Designing an antibody against neurotoxin LmNaTx45.2

The target is the LCN-type CS-alpha/beta domain of neurotoxin LmNaTx45.2, from the scorpion Lychas mucronatus.

Target sequence: KNGFALDHYGKPWECNLFNVFGPYCNNQCTENKARKGYCCTFTCYCFDLPDDAKILEIGDSRKNYCD

Starting antibody Fv: VH: EVQLVQSGAEVKKPGSSVKVSCKASGGTFRNSYISWVRQAPGQGLEWMGGIFVILGTTNYAQKFQGRVTITADESTSTAYMELSSLRSEDTAVYYCARRGLGSPEEAFTSWGQGTLVTVSS VL: NFMLTQPHSVSESPGKTVTISCTRSSGSIGDNYVYWYQQRPGSAPTTVIYRDDERPSGVPDRFSGSIDSSSNSASLTISGLKTEDEADYYCQSFDSSLLVFVFGGGTKLTVL

A model of the two together, with the target as the first chain:
Amino acid sequence: KNGFALDHYGKPWECNLFNVFGPYCNNQCTENKARKGYCCTFTCYCFDLPDDAKILEIGDSRKNYCD
Amino acid sequence: EVQLVQSGAEVKKPGSSVKVSCKASGGTFRNSYISWVRQAPGQGLEWMGGIFVILGTTNYAQKFQGRVTITADESTSTAYMELSSLRSEDTAVYYCARRGLGSPEEAFTSWGQGTLVTVSS
Amino acid sequence: NFMLTQPHSVSESPGKTVTISCTRSSGSIGDNYVYWYQQRPGSAPTTVIYRDDERPSGVPDRFSGSIDSSSNSASLTISGLKTEDEADYYCQSFDSSLLVFVFGGGTKLTVL
């Protein structure tokens, strides 16, 4: 599944102007068993997470931009 | 596929300003980073600055800080670069370049065709 | 900000392999993605590699990109060299401390 993966505190990884053009989000996503990831609207978006991965589920309209 | 079409060539006098436009089609304009790159005759590529369209936030090379202004108009899907206080060494081809921020398939850089700006007395 | 240093020119025969280097002068090459652009005479640049090693649709798989942390460099490798590969090649990366992009000086590839 795809989505904004959550850390163990229930928060997504956030990117910023200092790391938006680097591998930060890809590294966070792959360390969490996704295939890849990128900085989308300043939040890390992951592709092909495990089905049991925790992702931001409610009210985030940015998913349409990022997938 | 994103396509970028720039305004036509311009001839300017020293001390004046030029404003080059870059109209995007395809992709989602607001999920773009649009940069401006110039190339003087026989020279390499020189990054001038860019804009995160969704935020309106700009970043500029120090060399151009104070002389360059980059803007974007979402209603027309058009970015602009204005360079003031022109000198002869500003004679160059000016390119816009777009990188998608909303999809990995659009993360590569698309280039406009270039706009020749000639600064002569 | 850092510099990206490329060889001024490289040449090789058709069918052979060339590698164009792009060395970052300070900070780590791995901190920000490297892009590679091809520019034929009289034309706008086009992207041949993005995000270090990815190819846009339509770019042949004989173009590849890589990162070498030990030499603090990126490389563009073109195998099966063709005469149409004769062009100028530029690397580009981001300086995240200054929030600016940096181009390498460019490499003229001649195919003999």

The site spans loop residues L17, F18, V20, F21, G22, T41 and F42, strand residues Y38 to C40, and helix residues P23, N26, Y65 and C66. Binder residues are marked HC (heavy chain) or LC (light chain) and numbered sequentially along each chain; unmarked residues are the target's. All structures are computed, and every verdict on binding comes from a predicted score for the interface, not a measurement. Each candidate is compared with the baseline, the best design so far.

Problem: LC G30 only grazes target P23. What does LC G30D do?

Solution: Predicted binding is essentially unchanged, and the baseline stays. Aspartate also just brushes P23, probably too peripheral a contact to matter.

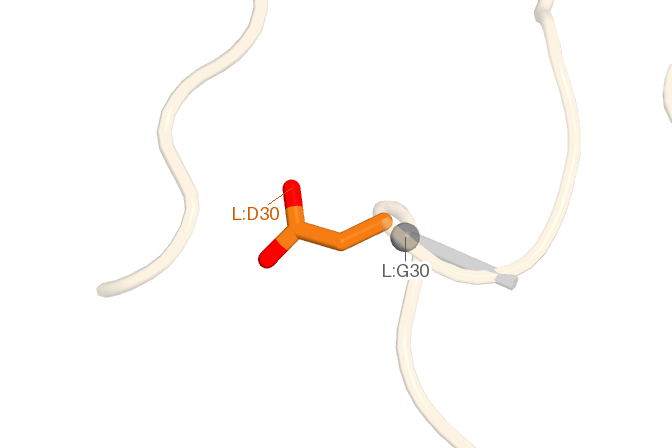
LC G30D, with no target residue near enough to draw; close-ups show old side chains gray, new ones orange and target residues blue. Dashes in these pictures mark polar contacts in a single prediction; the text goes by what most predictions agree on, which may be fewer bonds.

Problem: HC N31, in CDR-H1, rests against target Y65. How does HC N31V fare?

Solution: It comes out slightly ahead in the prediction and becomes the baseline. Valine keeps the contact, while HC T28 gains packing and HC S103 a backbone hydrogen bond with Y65. A nonpolar neighbour may suit that ring.

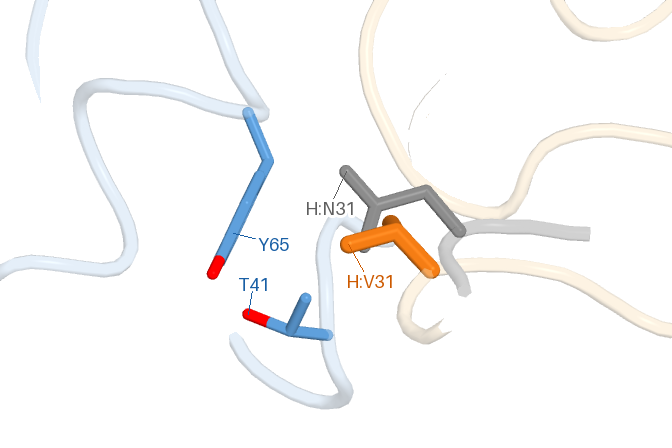
HC N31V with target T41 and Y65.

Problem: HC S103, in CDR-H3, hydrogen-bonds through its backbone to target Y38 and Y65. What follows from HC S103P?

Solution: The modelled interface improves, and the mutation is kept. Proline trades those bonds for packing against Y65, and HC L101 gains contact with F42. Other hydrogen bonds to G37 and Y38 also go, so nonpolar contact and a stiffer loop may outweigh polar bonding here.

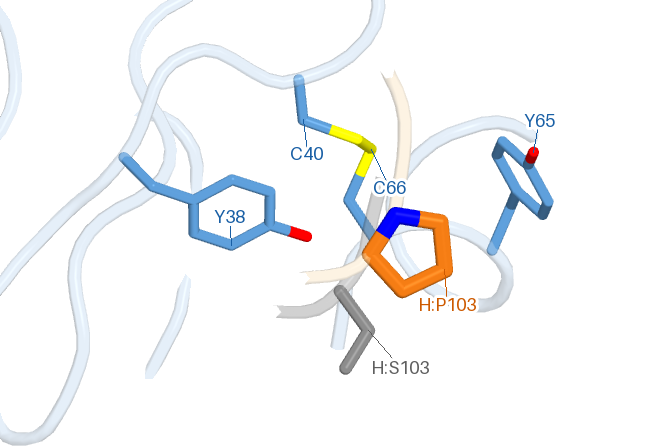
HC S103P with target Y38, C40, Y65 and C66.

Problem: HC P103 lies against Y65, while LC R51 skims G37 and Y38. What about HC P103W + LC R51Y?

Solution: This candidate is a poorer predicted binder. Tryptophan meets K36, Y38 and F47 instead of Y65, the tyrosine meets Y38, and HC L101 loses F42. Bulk may displace CDR-H3, though neither mutation can be blamed alone.

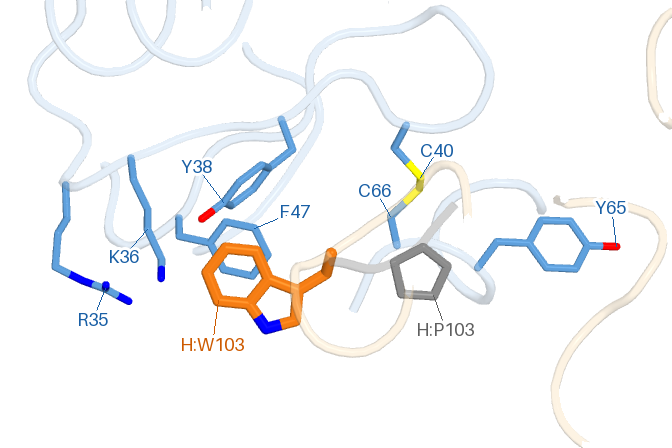
HC P103W with target residues including K36, Y38, F47 and Y65.

Problem: HC E106, in CDR-H3, makes marginal contact with Y65. Does HC E106Y change anything?

Solution: Predicted binding is weaker. Tyrosine finds no lasting partner, although HC T57 reaches L17. The contacts do not explain the decline.

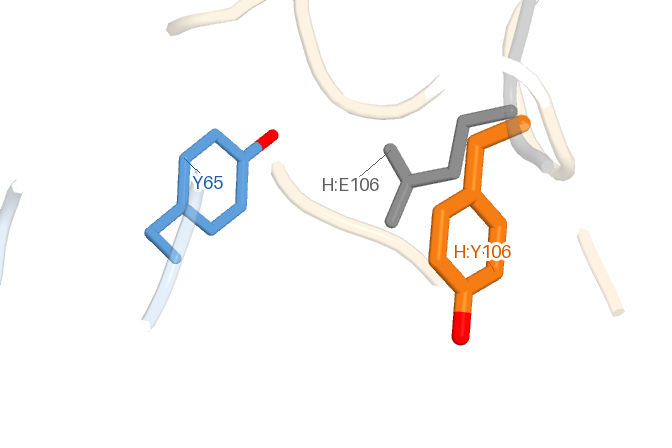
HC E106Y with target Y65.

Problem: The ring of HC P103 leans on Y65. How does HC P103G compare?

Solution: It falls slightly behind in the prediction. Glycine forms a backbone hydrogen bond with Y65, but HC V31 shifts from Y65 to T41 and HC P104 loses Y38. The loop is probably looser, with new packing by HC T28 and HC I54 perhaps compensating in part.

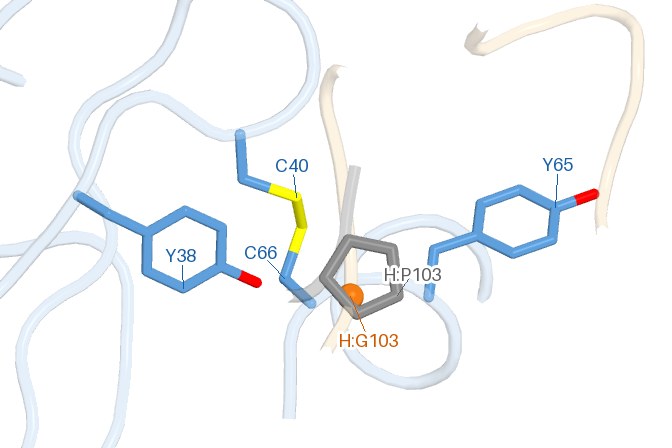
HC P103G with target Y38, C40, Y65 and C66.

Problem: LC Y33, in CDR-L1, covers F21, G22 and P23 and shares a backbone hydrogen bond with F21. What does LC Y33D do?

Solution: The modelled interface deteriorates. Aspartate retains the bond and touches F21 and G22, but loses P23. Giving up an aromatic ring against proline may be the cost, at least on this baseline.

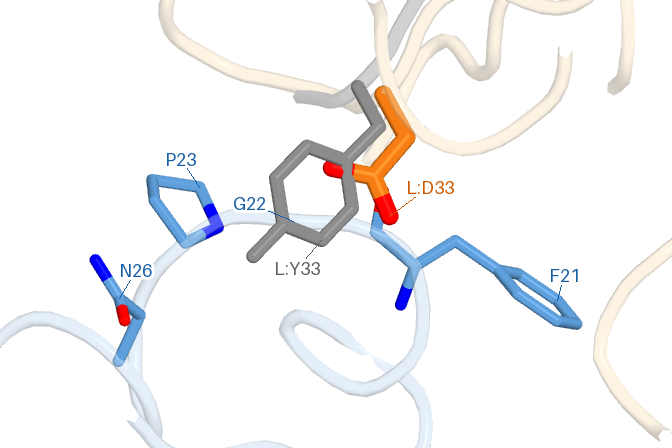
LC Y33D with target F21, G22, P23 and N26.

Problem: LC Y33 spans F21 to P23, and LC F101, in CDR-L3, also presses on F21. What comes of LC Y33D + LC F101L?

Solution: The pair is inferior by the score. P23 contact disappears again, and leucine has no stable hold on the target. Thinner aromatic packing is a plausible cause, but leucine's own share is uncertain.

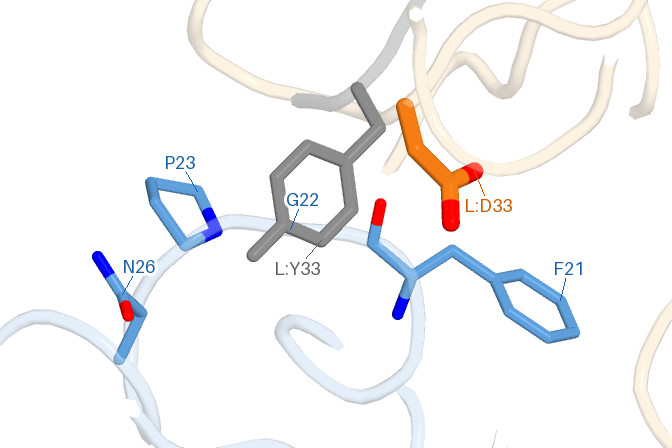
LC Y33D with target F21, G22, P23 and N26.

Problem: With LC Y33 still lying across F21, G22 and P23, how does LC Y33W fare?

Solution: It is about level in the prediction and is not adopted. Tryptophan preserves those contacts and adds a hydrogen bond to the G22 backbone, while HC E106 bonds to Y65. Either ring seems adequate, and the extra bonds bring no evident gain.

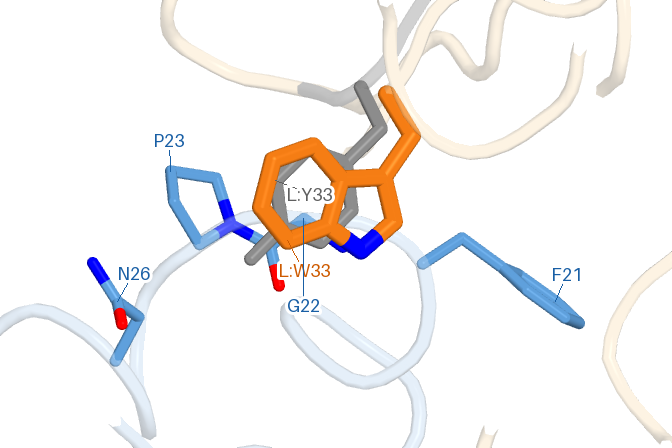
LC Y33W with target F21, G22, P23 and N26.

Problem: HC F52, in CDR-H2, nestles among L17, V20, F21 and F42, and HC P104 touches Y38. What about HC F52L + HC P104L?

Solution: The score hardly moves, so the baseline stands. HC L52 retains only F42, while HC L104 touches Y38 and adds a backbone hydrogen bond to it. Losses and gains, here and nearby, may cancel.

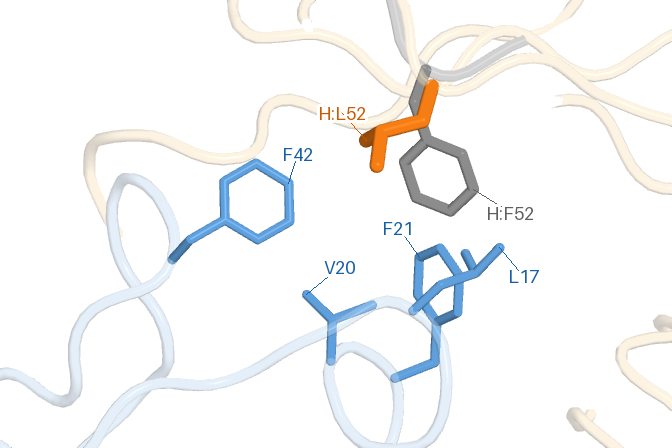
HC F52L with target L17, V20, F21 and F42.

Problem: HC P103 sits against Y65. What happens with HC P103T?

Solution: It comes out behind in the prediction. Threonine restores the hydrogen bonds serine made and touches C66 and D67, yet HC L101 loses F42. This again suggests that the packing seen with proline is worth more than those bonds.

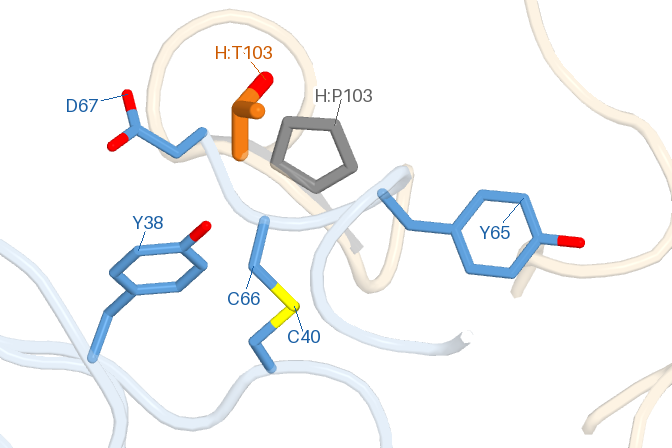
HC P103T with target Y38, C40, Y65, C66 and D67.

Problem: LC N32 lightly brushes F18 and F21 to P23, while LC S96 rests on F18. How does LC N32Y + LC S96W compare?

Solution: Predicted binding is far weaker. Tyrosine contacts F18 and F21 and bonds to the F18 backbone, but tryptophan scarcely reaches F18. HC F52 and HC L101 both lose F42, and HC L101 loses its backbone bond with T41. Together, the larger rings may lever the heavy chain away.

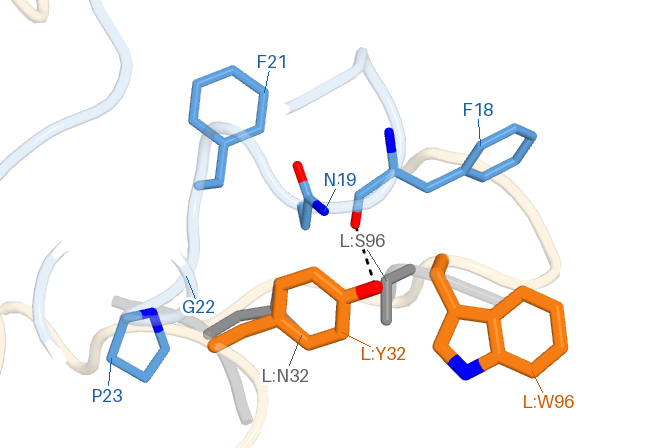
LC N32Y + LC S96W with target F18, N19, F21, G22 and P23.

Problem: HC F108, in CDR-H3, has no persistent target contact, and LC G30 grazes P23. What does HC F108K + LC G30D do?

Solution: The candidate is slightly superior by the score, and both mutations join the baseline. The contacts are unchanged and offer no explanation. LC G30D alone was neutral on an earlier baseline, which hints at a role for lysine without establishing it.

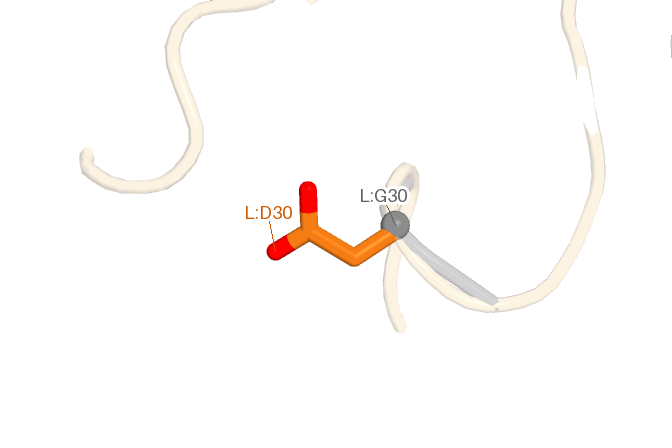
LC G30D, with no target residue near enough to draw.

Problem: LC Y33 now lies over G22 and P23, still bonded to the F21 backbone. How does LC Y33D fare on this baseline?

Solution: Predicted binding is about the same, and tyrosine stays. Aspartate again keeps the bond and loses P23, while HC G102 bonds to Y38 as before. The penalty apparently depends on the surrounding sequence, for reasons the contacts leave unclear.

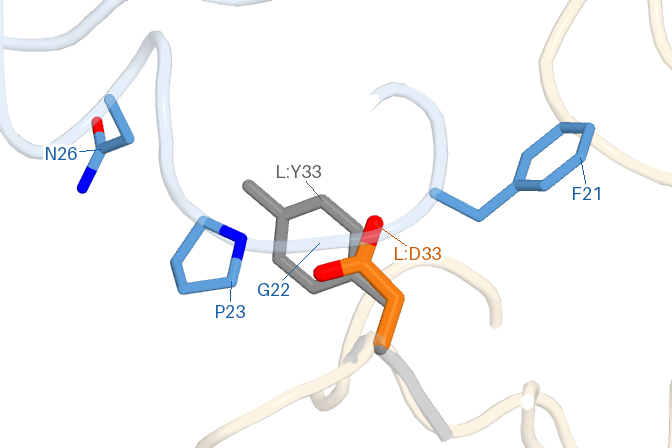
LC Y33D with target F21, G22, P23 and N26.

Problem: LC S96, in CDR-L3, now only skims F18. What follows from LC S96I?

Solution: It is a slightly poorer predicted binder. Isoleucine settles against F18, while target K36 forms a salt bridge with LC E54 but also nears the positive LC R51. Repulsion or a small shift in fit may offset the added packing.

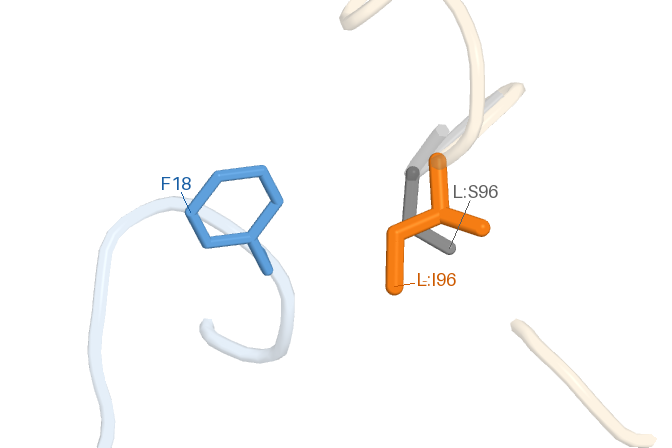
LC S96I with target F18.

The best design carries HC N31V + HC S103P + HC F108K + LC G30D. It is far ahead of the start in the prediction, and its interface is modelled with confidence.

Final sequence: VH: EVQLVQSGAEVKKPGSSVKVSCKASGGTFRVSYISWVRQAPGQGLEWMGGIFVILGTTNYAQKFQGRVTITADESTSTAYMELSSLRSEDTAVYYCARRGLGPPEEAKTSWGQGTLVTVSS VL: NFMLTQPHSVSESPGKTVTISCTRSSGSIDDNYVYWYQQRPGSAPTTVIYRDDERPSGVPDRFSGSIDSSSNSASLTISGLKTEDEADYYCQSFDSSLLVFVFGGGTKLTVL

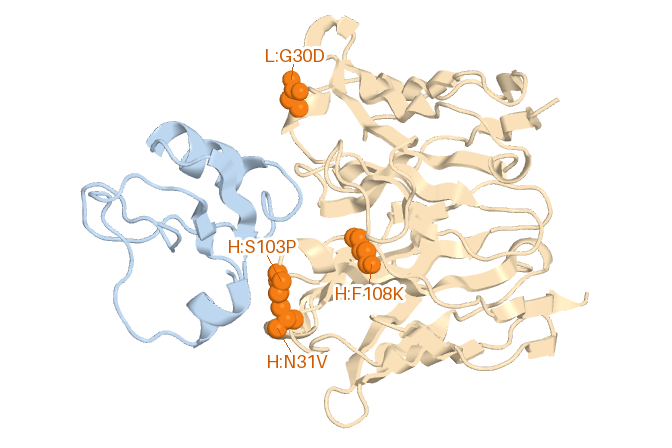
The final complex, with the target pale blue, the binder pale orange and the changed side chains as orange spheres.

The predictions favor a largely aromatic enclosure for target F21, built from HC Y33, HC F52, HC R99, HC L101, LC F94 and LC F101. Hydrophobic side chains also cover its neighbours: HC F52 and HC L55 meet L17 and F42, and LC L99 meets F18. Backbone bonds join HC L101 to T41 and LC Y33 to F21. Proline is preferred at HC 103, against Y65, and valine mildly at HC 31, while an aromatic ring is the safer choice at LC 33.

The predictions discourage tyrosine at HC 106, isoleucine at LC 96 to a lesser degree, and paired bulky replacements at HC 103 and LC 51 or, above all, at LC 32 and LC 96. They give no support to gaining hydrogen bonds at the expense of HC L101's packing against F42.